Interviewer: The target is an archaeal DUF309 domain-containing protein: MAPLGMSDDELWRAALRHHNACDYHEAHELFEDLWLELGNRADKDIVQALAQADALAVHLETGNLRAAQRLMRQLPQLAAALPDAWRGAELRPLREWVGTVGATIPPQGDVPPAERRPPPSIGERSG

The starting binder is this nanobody: QVQLQESGGGLVQAGGSLRLSCTVSGRTSGSYILGWFRQAAGKGREFVAAMRVSSGRTYHTDSVKGRFTISKDSAKNTMYLQMNSLKPEDTAVYYCAHAEGYGFIFNVEGVDNWGQGTQVTVSS

The two are predicted to dock like this:
């Protein structure tokens, strides 16, 4: 089954499933597909933050420091604006992860970040 | 540093076709995205199409789906945008765009390197 023809909800659930399985490469691509399907800017900004957080996870795993640094041009502002919950999922832990791990990425140079832990799972809203 | 050189722009009648080329030089990482943006007079740059080079996965904005096709010739390090069924509203400067790794190519802030731009003018 190709991602083409999937509903917004199907894309959302598939992206979350891959993120929670630590398959950040595929999760990133599914969030990009979802971004293209959404019509409203606020929702697109949320999904862009999620896509870029998973991209950061990939770059930290692969040691692509320059690409991680480039993401930090937008990702901190996008992540800081994430709501606590969206579409039934808790986003606060991911917002905090971006803030914490992002702070260890120098804006330039080739010193690796001090913190390289993977992003948290995105769970159901607990209230 | 990655450099991008576009060619293939010009004047064409509505309903016609053009093929834009973008030659990529310099060092790229193993995973990167190439794409096309366009800028009509008095407007911002907008996303047109992109290809994730490692997977070959392509993306097109709705207004060009079915009319524009993005492709790549790896032997020549050249990306193409085949533009068919051109309309006057396709008139713009077209820019080749590059993003390293998993950069977000769908908006200008995600682009790492730009070409110089090539003018496409579609007359009615």
């Amino acid at each position: 089954m190709a991602p083409l023809g999937m509903s917004d909800d199907e894309l959302w659930r598939a992206a979350l499933r891959h993120h929670n399985a630590c398959d950040y490469h595929e999760a990133h691509e599914l969030f990009e597909d979802l971004w293209l399907e959404l019509g409203n800017r606020a929702d697109k900004d949320i999904v862009q933050a999620l896509a870029q957080a998973d991209a950061l996870a990939v770059h930290l795993e692969t040691g692509n420091l320059r690409a991680a640094q480039r993401l930090m041009r937008q990702l901190p502002q996008l992540a800081a604006a994430l709501p606590d919950a969206w579409r039934g999922a808790e986003l606060r832990p991911l917002r905090e992860w971006v803030g914490t791990v992002g702070a260890t990425i120098p804006p330039q140079g080739d010193v690796p970040p001090a913190e390289r832990r993977p992003p948290p799972s995105i769970g159901e809203r607990s209230g | 540093q990655v450099q991008l050189q576009e060619s293939g722009g010009g004047l064409v009648q509505a309903g016609g076709s053009l093929r834009l080329s973008c030659t990529v030089s310099g060092r790229t990482s193993g995973s990167y995205i190439l794409g096309w943006f366009r800028q009509a007079a008095g407007k911002g740059r907008e996303f047109v199409a992109a290809m994730r080079v490692s997977s070959g996965r392509t993306y097109h904005t709705d207004s060009v789906k079915g009319r524009f096709t993005i492709s790549k010739d790896s032997a020549k390090n050249t990306m193409y945008l085949q533009m068919n069924s051109l309309k006057p509203e396709d008139t713009a400067v077209y820019y080749c765009a590059h993003a390293e790794g998993y950069g977000f190519i769908f908006n200008v802030e995600g682009v790492d390197n730009w070409g110089q731009g090539t003018q496409v003018t579609v007359s009615s």

Where do they meet?

Designer: On a helical surface of the target. All structures and outcomes here are computed predictions, not measurements. Numbering runs sequentially along each chain, with no antibody scheme.

The binder's CDR2 loop faces an acidic patch of target Glu29, Glu32 and Asp33. From CDR3, Tyr102 sits among target His25, His28, Ala55, Val58 and His59, while Phe104 and Phe106 meet target Trp35. Binder Glu100 and Asp112 pair with target Arg70.

Interviewer: What does the first trial, R57P/Y59R/G103S, do?

Designer: It gives a better predicted binder, which becomes the working design. In CDR2, Pro57 gives up arginine's salt bridges to target Glu29 and Asp33. Arg59 takes them over, bridges to target Glu32 where tyrosine made a hydrogen bond, and still lies against target Leu36. CDR3's Ser103 makes only light contact. The positive charge may be better placed at 59, though no change is isolated.

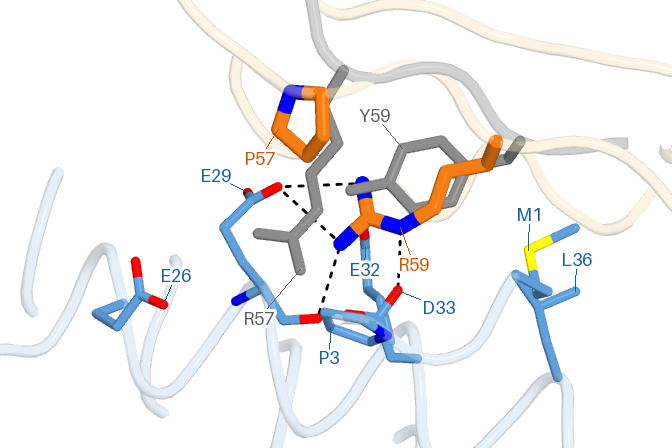
Y59R and R57P near target Glu29, Glu32, Asp33 and Leu36, with old side chains gray, new ones orange and target residues blue. The close-ups each come from a single predicted structure, whose polar contacts are dashed; some don't hold up in repeat predictions, and the text doesn't count them.

Interviewer: And R27K/F104L/F106V?

Designer: That is predicted to bind far more weakly, with no reliable pose. Phe104 rested against target Trp35, Gln48 and Gln52, and Phe106 against target Glu32, Trp35 and Leu36. Smaller aliphatic side chains probably cover this surface less well. CDR1's Arg27 had no lasting contact.

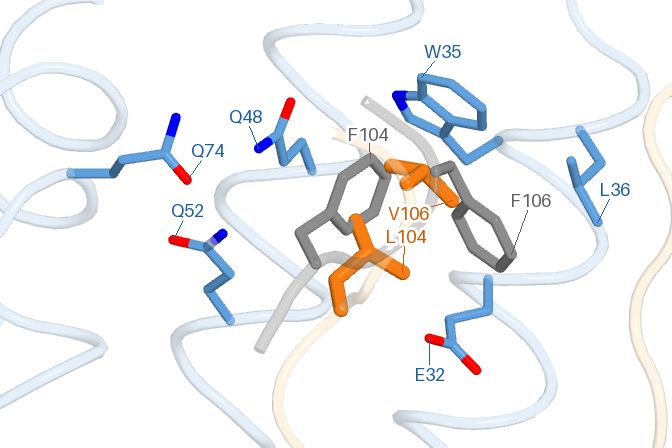
F104L and F106V beside target Trp35, Leu36, Gln48 and Gln52.

Interviewer: What about I33V/S54E/G101A?

Designer: It is predicted to bind more tightly, and all three changes carry forward. Positions 33 in CDR1 and 54 in CDR2 make no steady contact before or after. In CDR3, Ala101 grazes target His59, as glycine did. Binder Glu100 even loses its packing against target Arg70, and Asp112 its salt bridge to target Arg73. The contacts don't explain this gain.

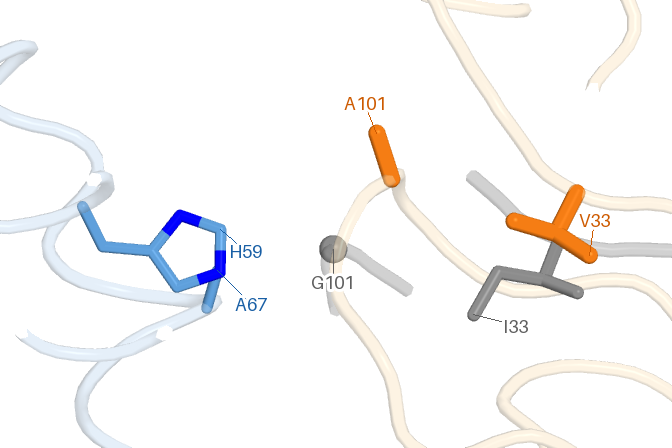
G101A and I33V, shown with target His59 and Ala67.

Interviewer: How does Y102A/S103N/F106V fare?

Designer: It is a far poorer predicted binder and cannot be placed confidently. Alanine removes the CDR3 tyrosine that hydrogen-bonded to target His25 and nestled among target His28, Ala55, Val58 and His59. That plausibly leaves a gap, but the binder also loses the Phe106 ring and enlarges Ser103, so the cause may be shared.

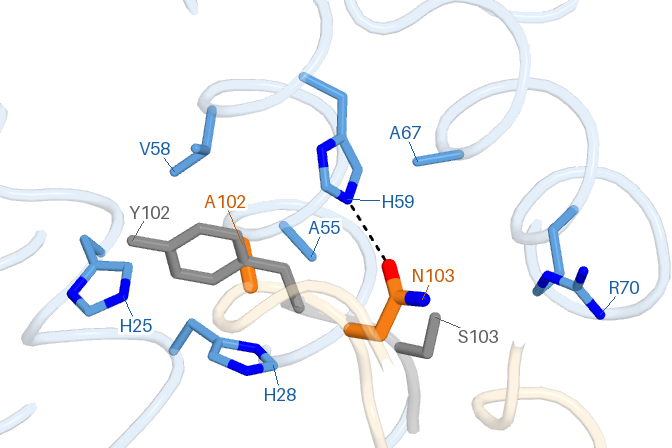
Y102A and S103N with target His25, His28, Ala55, Val58 and His59.

Interviewer: What comes of S29P/A99M/N107T/G110S?

Designer: A better predicted binder, and the new working design. Positions 29 in CDR1 and 99 in CDR3 still have no steady contact. Thr107 brushes target Gln48 and Gln74 as asparagine did, and Ser110 newly brushes target Gln52 and Arg70. Elsewhere, binder Tyr102 gains packing against target Glu29 and a backbone hydrogen bond to His59, while binder Ile105 gains one to target Glu32. The loop may be seated better, but no single change can take the credit.

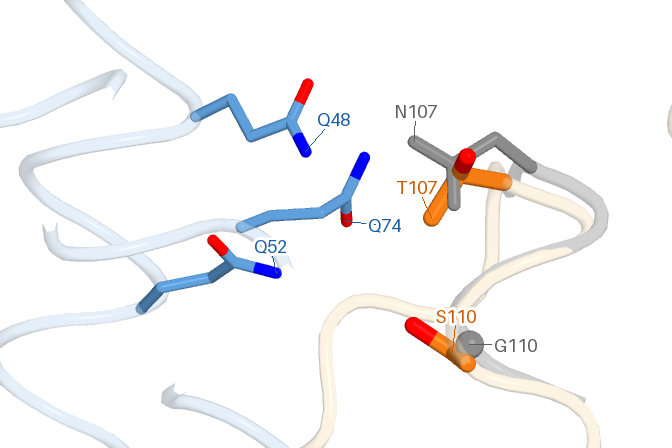
N107T and G110S near target Gln48, Gln52 and Gln74.

Interviewer: And I105M/F106L/D112Y?

Designer: This variant is predicted to bind far more weakly. Yet its CDR3 contacts largely persist: Met105 keeps the backbone bond to target Glu32 and adds packing, Leu106 meets phenylalanine's former partners, and Tyr112 still lies against target Arg70. Binder Tyr102 loses target Glu29, and binder Asp62 approaches the like-charged target Glu37. That repulsion, a smaller side chain at 106 or the lost negative charge at 112 could contribute.

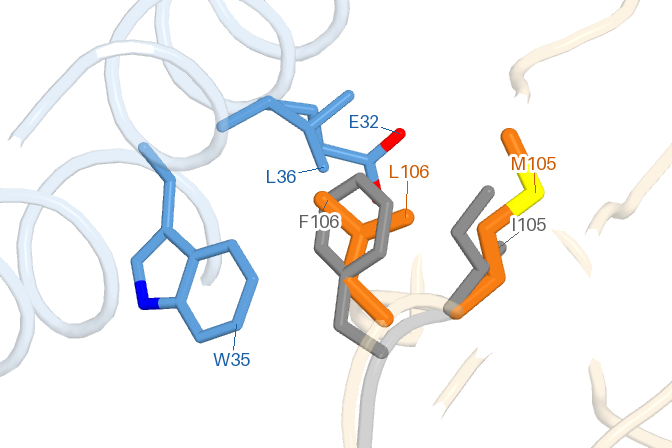
F106L and I105M beside target Glu32, Trp35 and Leu36.

Interviewer: What happens with A101T/Y102N/S103T/E109R?

Designer: The result is a much poorer predicted binder, without a dependable pose. Asn102 is probably too small and polar to fill the tyrosine's pocket. The flanking threonines add branching that may crowd CDR3. Arg109 also reverses the charge where glutamate made a backbone hydrogen bond to target Arg73.

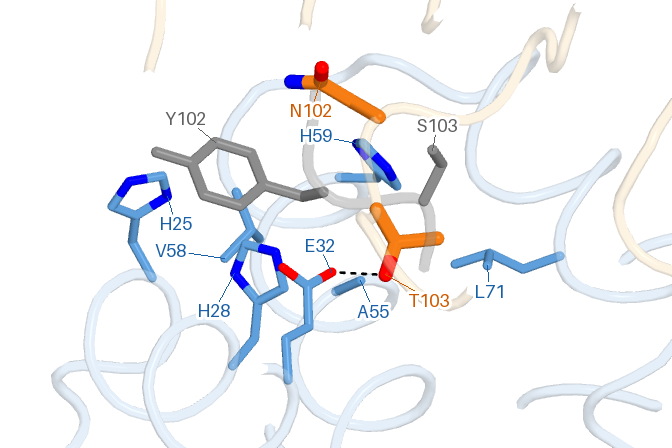
Y102N and S103T with target His25, His28, Glu32 and His59.

Interviewer: How about T58R/Y102G/F106I?

Designer: It is predicted to bind much more weakly, and its placement is uncertain. CDR2's Thr58 had no steady contact to lose. Gly102 offers no side chain to the target's histidine-lined pocket, and Ile106 replaces the ring beside target Trp35. Lost aromatic packing is the likely explanation.

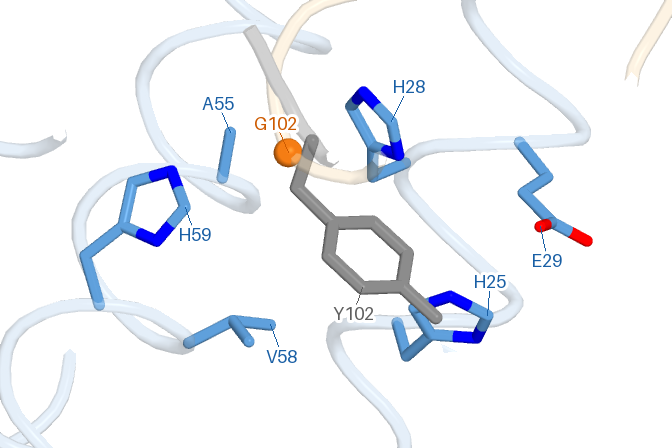
Y102G among target His25, His28, Ala55, Val58 and His59.

Interviewer: And P57L/S103H/F106M?

Designer: That makes a far poorer predicted binder, with no trustworthy pose. Pro57 lay against target Met1, and leucine removes its constraint on CDR2. Ser103 sat close to target His28, Gln52, Ala55 and Leu71, where histidine may not fit. Flexible Met106 may also substitute poorly for a flat ring.

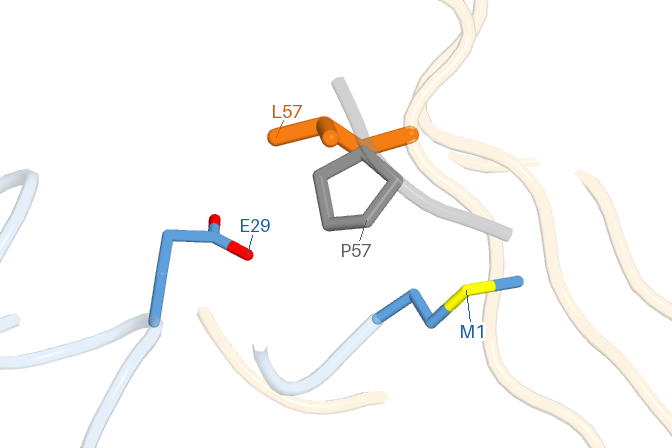
P57L, laid onto the earlier design's pose, near target Met1 and Glu29.

Interviewer: What does S103R/E109Q/S110P do?

Designer: The nanobody is predicted to bind far more weakly. It has no convincing pose even though its aromatic residues remain. Arg103 may overfill serine's space, Gln109 removes a negative charge near target Arg73, and Pro110 restricts the backbone near target Gln52 and Arg70. Any of these could unsettle CDR3.

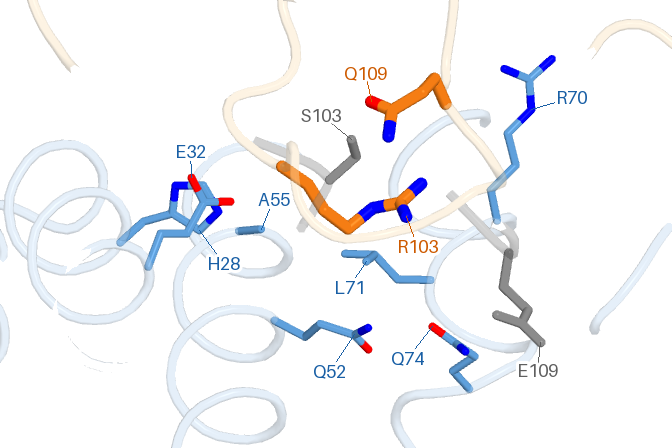
S103R and E109Q with target His28, Gln52, Leu71 and Gln74.

Interviewer: What about T58S/F106H/E109Y?

Designer: It is a poorer predicted binder, though by less than the earlier losses. His106 keeps a ring against target Trp35 and Leu36, and trades packing for a hydrogen bond with target Glu32. Tyr109 adds packing against target Arg73, while Ser58 stays out of steady contact. However, binder Arg59 loses its bridge to target Glu32, and Tyr102 its packing against target Ala55, perhaps outweighing the gains.

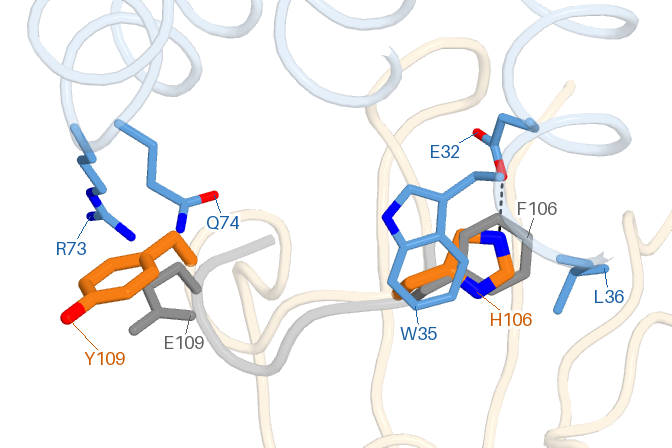
F106H and E109Y beside target Glu32, Trp35, Leu36, Arg73 and Gln74.

Interviewer: How does E100Y/F104M/I105H fare?

Designer: It is predicted to bind much more weakly and cannot be positioned reliably. In the working design's CDR3, Glu100 touches target Ala67, Phe104 spans target Glu32, Trp35, Gln48, Ala51 and Gln52, and Ile105 makes a backbone bond to target Glu32. Methionine may not match that ring's breadth, and the other changes may shift the loop.

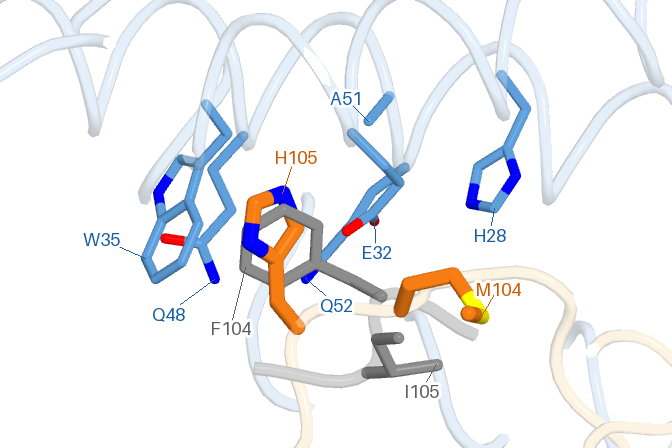
F104M and I105H near target Glu32, Trp35, Gln48, Ala51 and Gln52.

Interviewer: And R59Y/M99F/F104S?

Designer: A far poorer predicted binder results, with no clear pose. Restoring Tyr59 removes the charge that paired with the target's acidic patch, and Ser104 removes a ring beside target Trp35. Met99 had no steady contact. Since the starting nanobody accommodates Tyr59, the reversal alone seems unlikely to explain the lost pose.

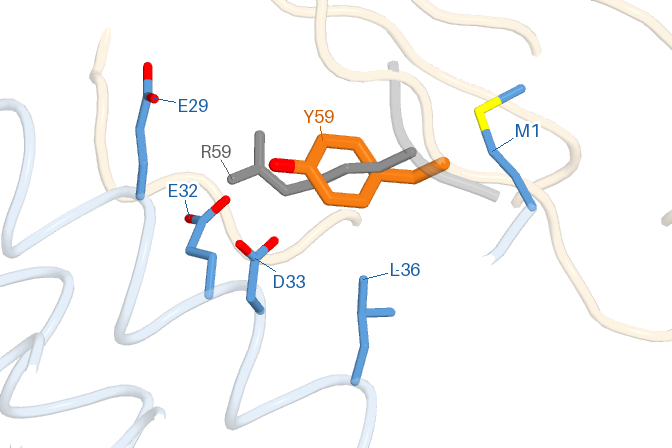
R59Y with target Glu29, Glu32, Asp33 and Leu36.

Interviewer: What comes of P57I/S103T/F104Q/F106R?

Designer: This one is predicted to bind far more weakly, and its new contacts are unresolved. Both phenylalanines around target Trp35 become polar or charged, which probably suits that hydrophobic surface badly. Any effects of Ile57, near target Met1, or the branched Thr103 cannot be separated out.

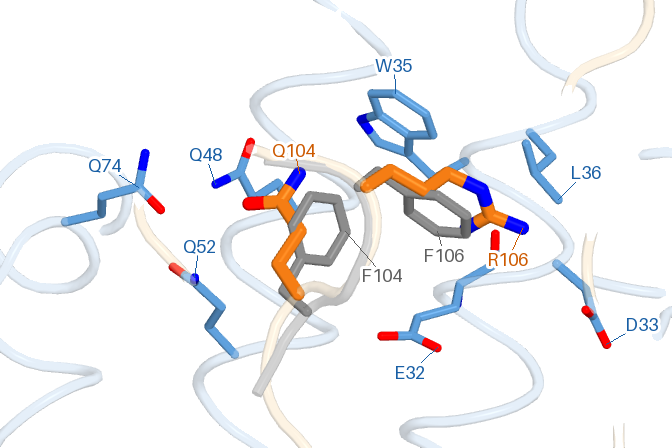
F104Q and F106R, laid onto the earlier design's pose, near target Glu32, Trp35, Leu36 and Gln48.

Interviewer: How about A101S/F106W/E109I?

Designer: It is a much poorer predicted binder. Trp106 still meets target Trp35 and Leu36 and hydrogen-bonds to the backbone of Glu32. But binder positions 101 and 109 lose their backbone bonds to target His59 and Arg73, respectively. In CDR2, Pro57 loses target Met1, and Arg59 loses its bridge to target Glu32 and packing against Leu36. The larger ring may displace its neighbors.

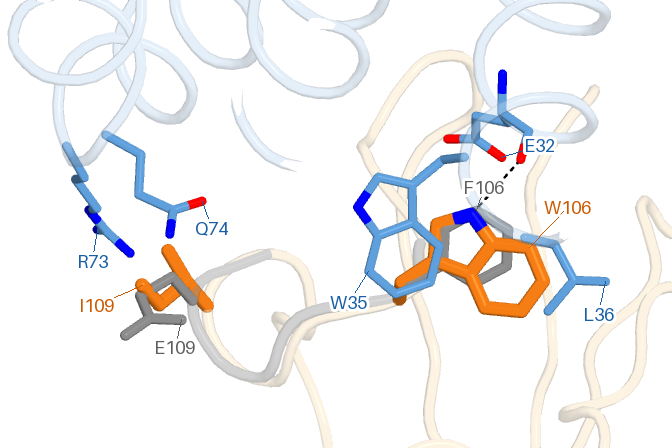
F106W and E109I beside target Glu32, Trp35, Leu36, Arg73 and Gln74.

Interviewer: Which design is best overall?

Designer: The one combining R57P/Y59R/G103S, I33V/S54E/G101A and S29P/A99M/N107T/G110S. It is a far better predicted binder than the start, with a confidently modelled interface. Its sequence is: QVQLQESGGGLVQAGGSLRLSCTVSGRTPGSYVLGWFRQAAGKGREFVAAMRVESGPTRHTDSVKGRFTISKDSAKNTMYLQMNSLKPEDTAVYYCAHMEAYSFIFTVESVDNWGQGTQVTVSS

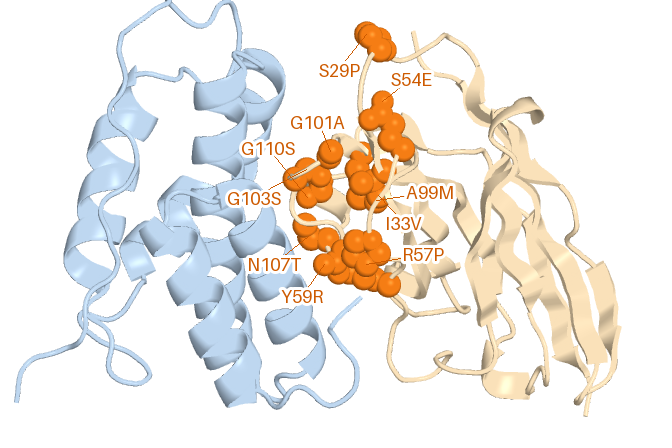
The whole final complex, with the target pale blue, the binder pale orange and side chains that differ from the start as orange spheres.

Interviewer: So what does this target want from a binder?

Designer: The predictions favor an aromatic CDR3: Tyr102 in the target's histidine-lined pocket, Phe104 against target Trp35, Gln48 and Gln52, and Phe106 against target Trp35 and Leu36. They also favor binder Arg59 facing target Glu29, Glu32 and Asp33. Small residues at binder 101 and 103 appear to suit a loop held by backbone bonds to target His59 and Glu32, and acidic residues at binder 109 and 112 plausibly complement target Arg73 and Arg70.

They argue against removing those rings, adding bulk at 103, or assuming any hydrophobic or aromatic residue can replace Phe106. Because every trial combines changes, each preference remains an inference.